# Side-chain swaps in a minibinder against the amylopullulanase CBM20 domain

A tryptophan in a surface loop marked the site studied on the CBM20 domain of amylopullulanase. A second tryptophan and several charged side chains lay nearby.

Target sequence: KPDVVPIKVIFNVTVPDYTPDAVNLAGTFPNATWDPSAQQMTKIDNNTYSITLTLDEGTQIEYKYARGSWDKVEKDEYGNEFASNRKVTIVNQGNNEMTINDTVYRWRD

Starting minibinder, 68 residues: MVDLDELSEEETEEFIEASAETAADFPGPDAKNPMQNYMAKNGVNPDDYDTYEDQIEDALEEVRRRRQ

Predicted structure:
Amino acid sequence: KPDVVPIKVIFNVTVPDYTPDAVNLAGTFPNATWDPSAQQMTKIDNNTYSITLTLDEGTQIEYKYARGSWDKVEKDEYGNEFASNRKVTIVNQGNNEMTINDTVYRWRD
Amino acid sequence: MVDLDELSEEETEEFIEASAETAADFPGPDAKNPMQNYMAKNGVNPDDYDTYEDQIEDALEEVRRRRQ
């Protein structure tokens, strides 16, 4: 049986100053697959939000940031739709932890 | 959770059309994640989006055409 190592994965996202409250993490998460409202992040600074999830080492996830609906999903820094989702493979950056730091430049609405 | 190939052809077509109704307002590739969310909420494997991509794109075009 392969060993499964659970990793405490901290997602931090910096958003535009004008961003209303309620930033969510949507992605290939089993309990809330691509749900733009189910995984609400906690505001930790004026324009920074965070959520911590436990994910198995070696898992590849795809995700986007959204503000409760797909009408309010992130866009790239030029305001265009993404060609693909954000992708990351979960790795142990020490102490069974991983930190992901992202920036949302614009929202669809 | 089920895969769409576990359904009849008629059930699969009906499901794909229903999911397209939820996502047709999003342009092109922006419709994918909303449809995967719909699949998951209805107990359908979201990976089936890729398996049925041609049928899904046809359904999206038809819904968009009907809404014109």

The binder met these tryptophans, Trp70 and Trp34, through its second helix and the preceding loop. Each trial was compared with the best design so far, called the parent sequence. All structures and outcomes were computed predictions, untested by experiment.

## 1. Q36L

Q36L replaced a second-helix glutamine that lay against target Trp34 and hydrogen-bonded to it. With this swap, predicted affinity fell sharply. No reliable binding arrangement emerged, possibly because leucine could not supply the hydrogen bond.

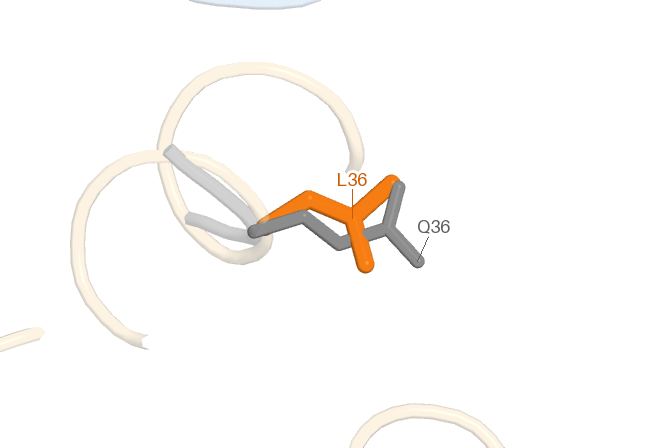
Q36L, with the old binder overlaid on the new pose and no target residue near enough to draw; close-ups show old side chains gray, new ones orange and target residues blue. Only one of the repeated predictions is pictured each time, with dashes for its possible hydrogen bonds; the discussion ignores those that don't recur across predictions.

## 2. D25E and P34V

In the binder's loop, Asp25 grazed target Arg108, while Pro34 in the second helix rested on Trp70. It seemed that D25E with P34V left predicted affinity higher, and the pair entered the parent sequence.

Val34 kept the Trp70 contact, and Glu25 approached the like-charged target Asp71. Binder Pro27 gained contacts with Glu81 and Arg108, Pro29 moved from Glu81 to Ala83, and Asp30 lost its salt bridge to Lys75. Valine may have suited the helix better than proline, but neither swap was tested alone.

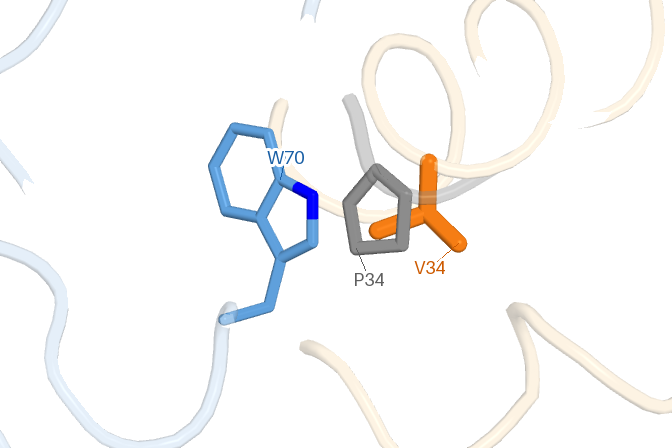
P34V beside target Trp70.

## 3. D30W and A40N

Binder Asp30 formed salt bridges with target Lys64 and Arg108 and touched Trp70; farther along the helix, Ala40 brushed Thr33. D30W with A40N was evaluated for its effect on binding, and the prediction was strongly unfavorable. The binder's placement became uncertain. Loss of the charge pairing was a plausible cause, though A40N could have contributed.

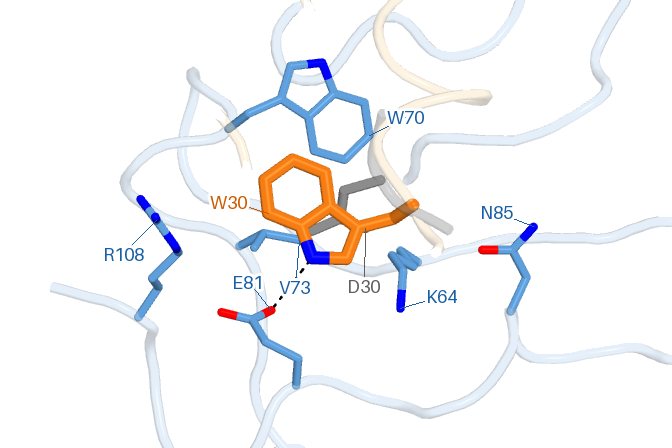
D30W among target Lys64, Trp70, Glu81 and Arg108.

## 4. Q36L and E57L

Q36L again removed the hydrogen bond to target Trp34, while E57L changed a third-helix residue with no lasting target contact. With both made, recognition was predicted to continue essentially unaltered, and the parent sequence was retained. Leu36 lay against Trp34, and binder Ala40 replaced Pro46 against target Thr33, so gains and losses may have balanced.

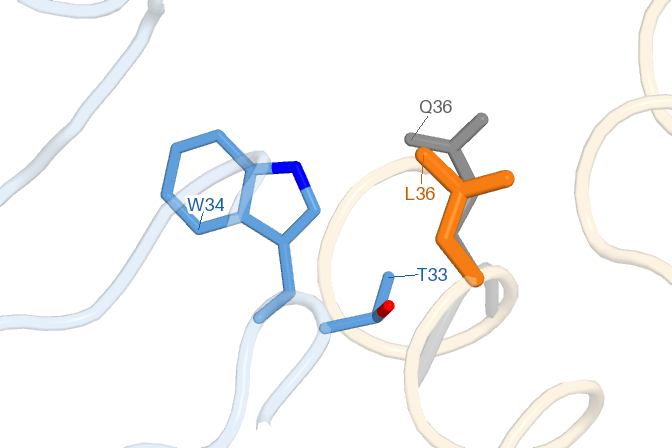
Q36L beside target Thr33 and Trp34.

## 5. F26W, P29L, N33F and V34M

Binder Phe26 and Val34 touched target Trp70, Pro29 lay along Ala83 to Asn85, and Asn33 contacted both tryptophans while hydrogen-bonding to Asn85. With the four swaps, predicted affinity fell steeply. No dependable complex was obtained. Every replacement was larger, suggesting crowding, but none could be blamed individually.

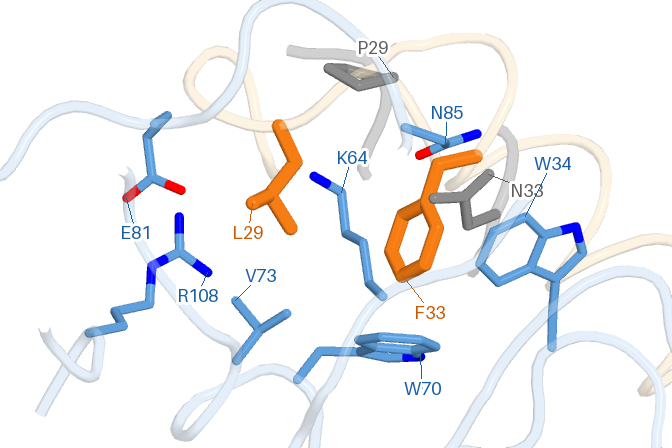
N33F and P29L with target Trp34, Lys64, Trp70 and Asn85.

## 6. Q36L

Q36L was tried alone in the current parent sequence, where Gln36 still hydrogen-bonded to target Trp34. The swap appeared to leave predicted affinity lower. Leucine kept contact with the ring without the hydrogen bond, and binder Lys41 lost its salt bridge to Asp35, although Asn37 gained a bond to the Trp34 backbone. Comparison with trial 4 suggested that E57L had offset this cost indirectly.

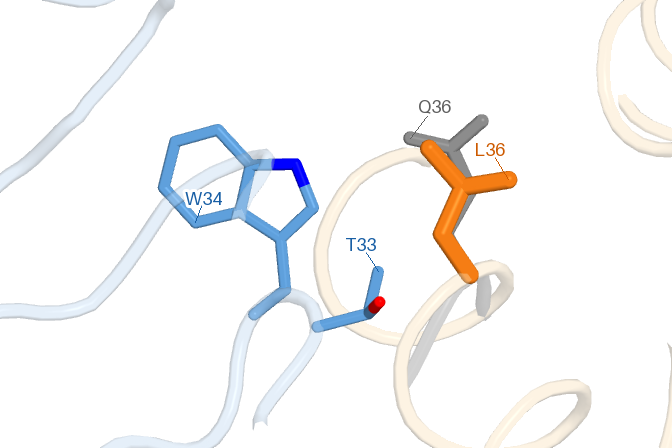
Q36L with target Thr33 and Trp34.

## 7. V34I

V34I added one carbon to the binder valine resting on target Trp70. Its effect on binding was evaluated, and the computed verdict was strongly unfavorable. The binder could no longer be placed reliably, which suggested little spare room beside the ring.

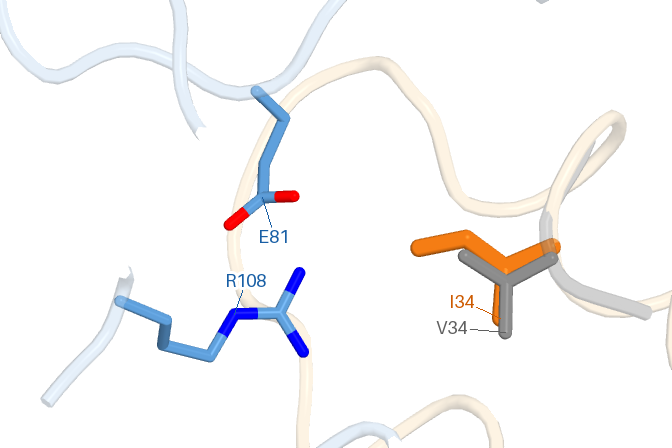
V34I near target Glu81 and Arg108, with the old binder overlaid on the new pose.

## 8. D5S and E57L

Neither Asp5, in a loop near the binder's amino terminus, nor Glu57 touched the target consistently. Once D5S and E57L were made, predicted recognition deteriorated severely. No credible complex remained, a result the contacts did not explain.

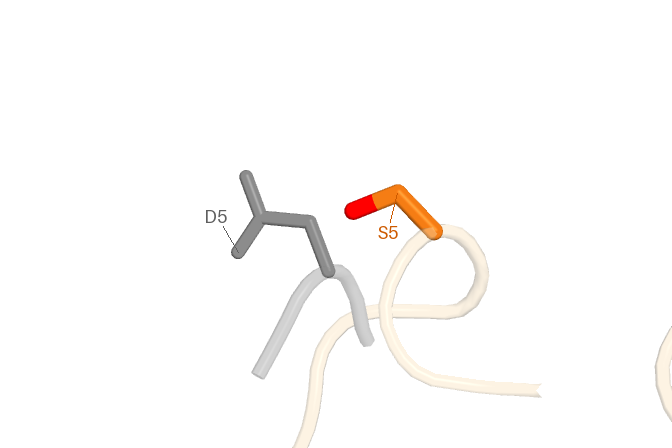
D5S, with no target residue near enough to draw.

## 9. P27S, Y38F, Q55E and L60I

Pro27 in the binder's loop leaned on target Glu81 and Arg108; the helical residues Tyr38, Gln55 and Leu60 made no persistent target contact. With these swaps, predicted affinity fell. Ser27 hydrogen-bonded to Glu81, but binder Asp30 lost its bridge to Arg108, and Pro29 left Ala83 and Ser84 for Glu81. Proline's rigidity may have positioned the loop, although its effect was not isolated.

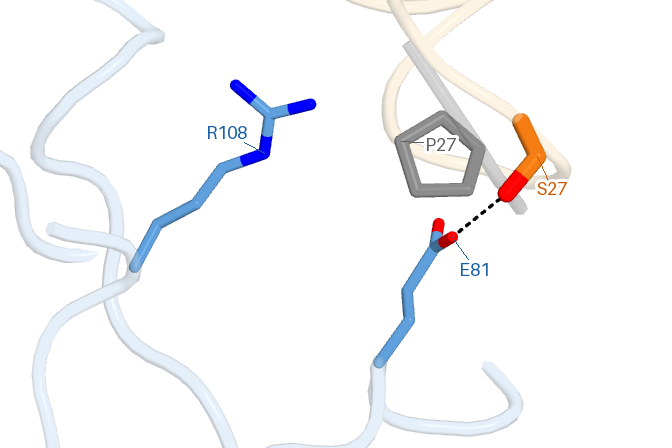
P27S beside target Glu81 and Arg108.

## 10. P29S

Pro29, early in the binder's second helix, lay against target Ala83, Ser84 and Asn85. P29S seemed to leave expected affinity far lower. The binding arrangement became uncertain, perhaps because serine offered neither the ring's nonpolar surface nor its backbone restraint.

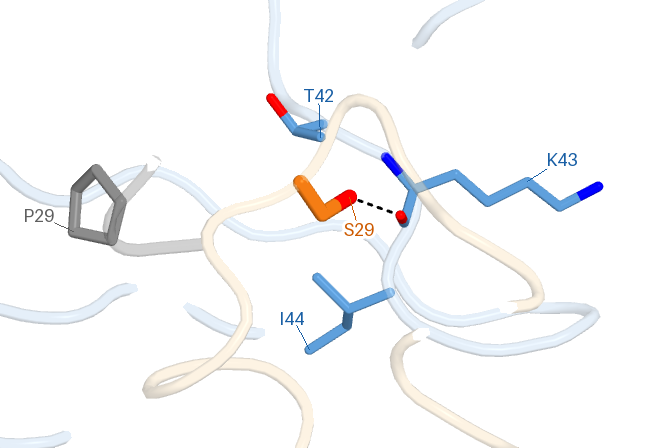
P29S near target Thr42, Lys43 and Ile44, with the old binder overlaid on the new pose.

## 11. F26H and P27Y

In the binder's loop, Phe26 contacted target Trp70, and Pro27 met Glu81 and Arg108. F26H with P27Y was assessed, and the predicted effect on binding was highly unfavorable. No trustworthy placement resulted. Either a more polar ring beside Trp70 or the loss of proline's stiffness could have been responsible.

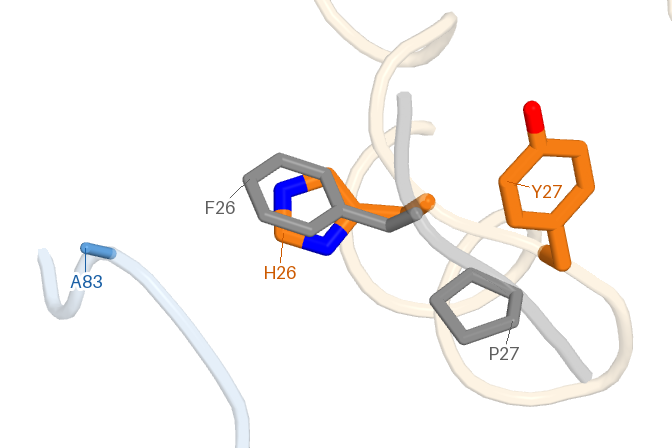
F26H and P27Y near target Ala83, with the old binder overlaid on the new pose.

## 12. P29N and P46F

Binder Pro29 lined target Ala83 to Asn85, and Pro46 in the third helix touched Thr33. With P29N and P46F made, recognition was expected to deteriorate greatly. The complex was poorly defined. This echoed the removal of Pro29 in trial 10, although P46F may have shared responsibility.

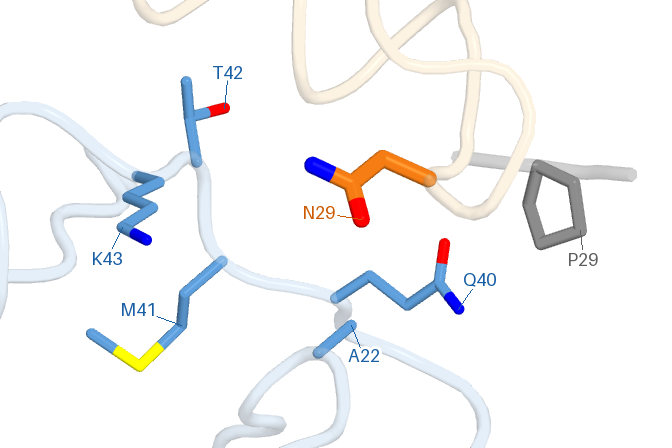
P29N near target Ala22 and Gln40 to Lys43, with the old binder overlaid on the new pose.

## 13. S19A, M35Q, Q36L and E57L

Of these four helical binder positions, only Gln36 steadily engaged the target, at Trp34. With the swaps together, predicted affinity rose, and all four joined the parent sequence.

As in trial 4, Leu36 lay on Trp34 and Ala40 took over from Pro46 at target Thr33. The difference from that trial pointed to S19A, M35Q or both. Alanine may have stabilized the first helix, but the contacts did not account for the gain.

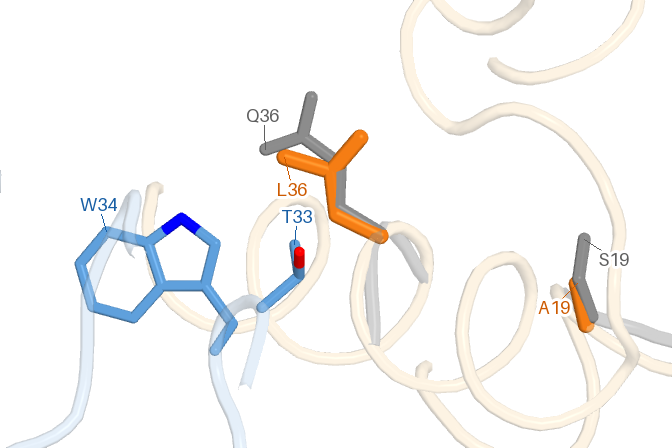
Q36L and S19A, with target Thr33 and Trp34.

## 14. F26E, P29W, D30F and N33I

Binder Phe26 touched target Trp70, Pro29 skimmed Phe82 to Asn85, Asp30 paired with Lys64 and Arg108, and Asn33 met both tryptophans and Asn85. The four swaps appeared to leave modelled affinity much lower. No convincing complex formed, probably because aromatic contact, salt bridges and a hydrogen bond were removed together.

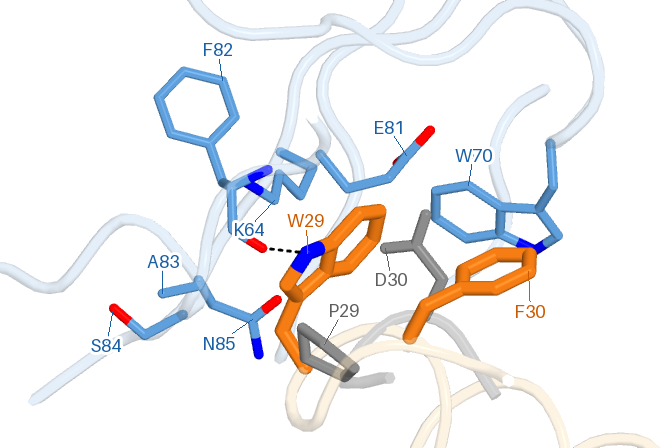
P29W and D30F with target Lys64, Trp70 and Glu81 to Asn85.

## 15. L7Y, A18E, T22Y and V34L

Binder Val34 rested on target Trp70, whereas loop residue Leu7 and first-helix residues Ala18 and Thr22 had no stable target contact. The combination was evaluated, and the binding prediction was strongly unfavorable. The binder's position was unresolved. Crowding at position 34 would agree with trial 7, but the other swaps could not be excluded.

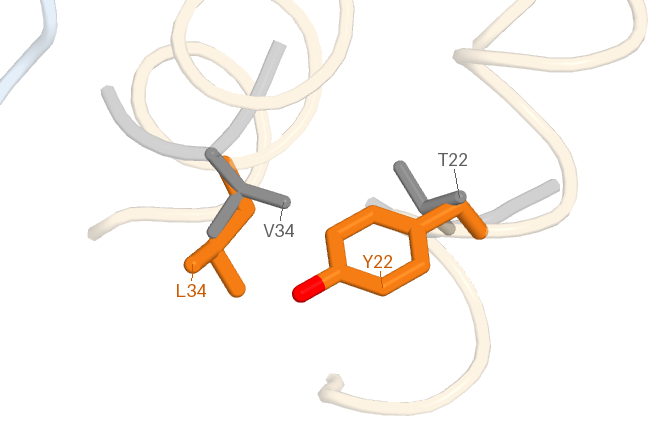
V34L and T22Y, with the old binder overlaid on the new pose and no target residue near enough to draw.

## 16. N37M

Asn37 in the binder's second helix touched target Trp34 and hydrogen-bonded to the backbone of Thr33 and Trp34. With N37M made, recognition was predicted to improve, and the swap was kept. Methionine gave up those bonds but contacted Trp34, Asp35 and Trp70. Its long, flexible, nonpolar side chain probably helped by spanning both rings.

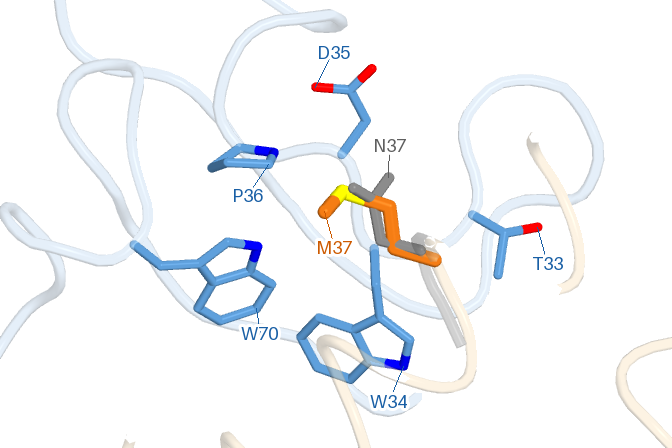
N37M among target Thr33, Trp34, Asp35, Pro36 and Trp70.

## What the predictions favored

The best design came from trial 16 and carried S19A, D25E, P34V, M35Q, Q36L, N37M and E57L. Its predicted binding was far better than that of the starting design, and its interface was modelled with confidence.

Final sequence: MVDLDELSEEETEEFIEAAAETAAEFPGPDAKNVQLMYMAKNGVNPDDYDTYEDQILDALEEVRRRRQ

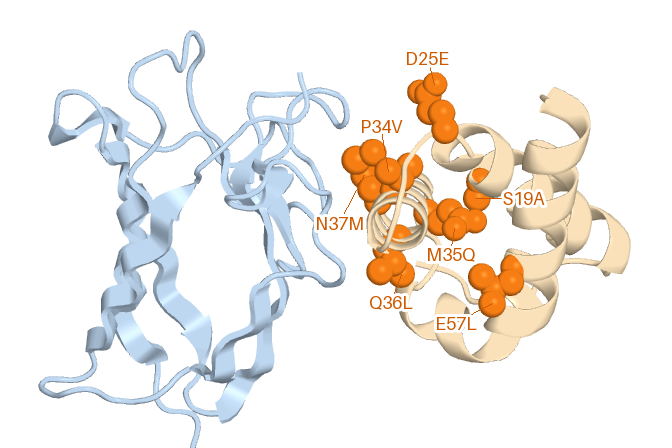
The final complex, with the target pale blue, the binder pale orange and side chains differing from the start as orange spheres.

The predictions favored close nonpolar cover of the target's tryptophans: binder Phe26 and a compact Val34 on Trp70, and Met37 across both rings. Polar partners completed the interface, with binder Asp30 pairing with Lys64 and Arg108, Asn33 bonding to Asn85, and Lys41 pairing with Asp35. Binder Pro27 met Glu81 and Arg108, and Pro29 followed the loop from Ala83 to Asn85. Leu36 served against Trp34 only alongside other swaps.

Single swaps gave the firmest support to proline at 29, valine at 34 and methionine at 37, and argued against enlarging Val34. Combined swaps suggested, less directly, avoiding bulky nonpolar replacements for Asp30 or Asn33, polar replacements for Phe26, and the loss of Pro27.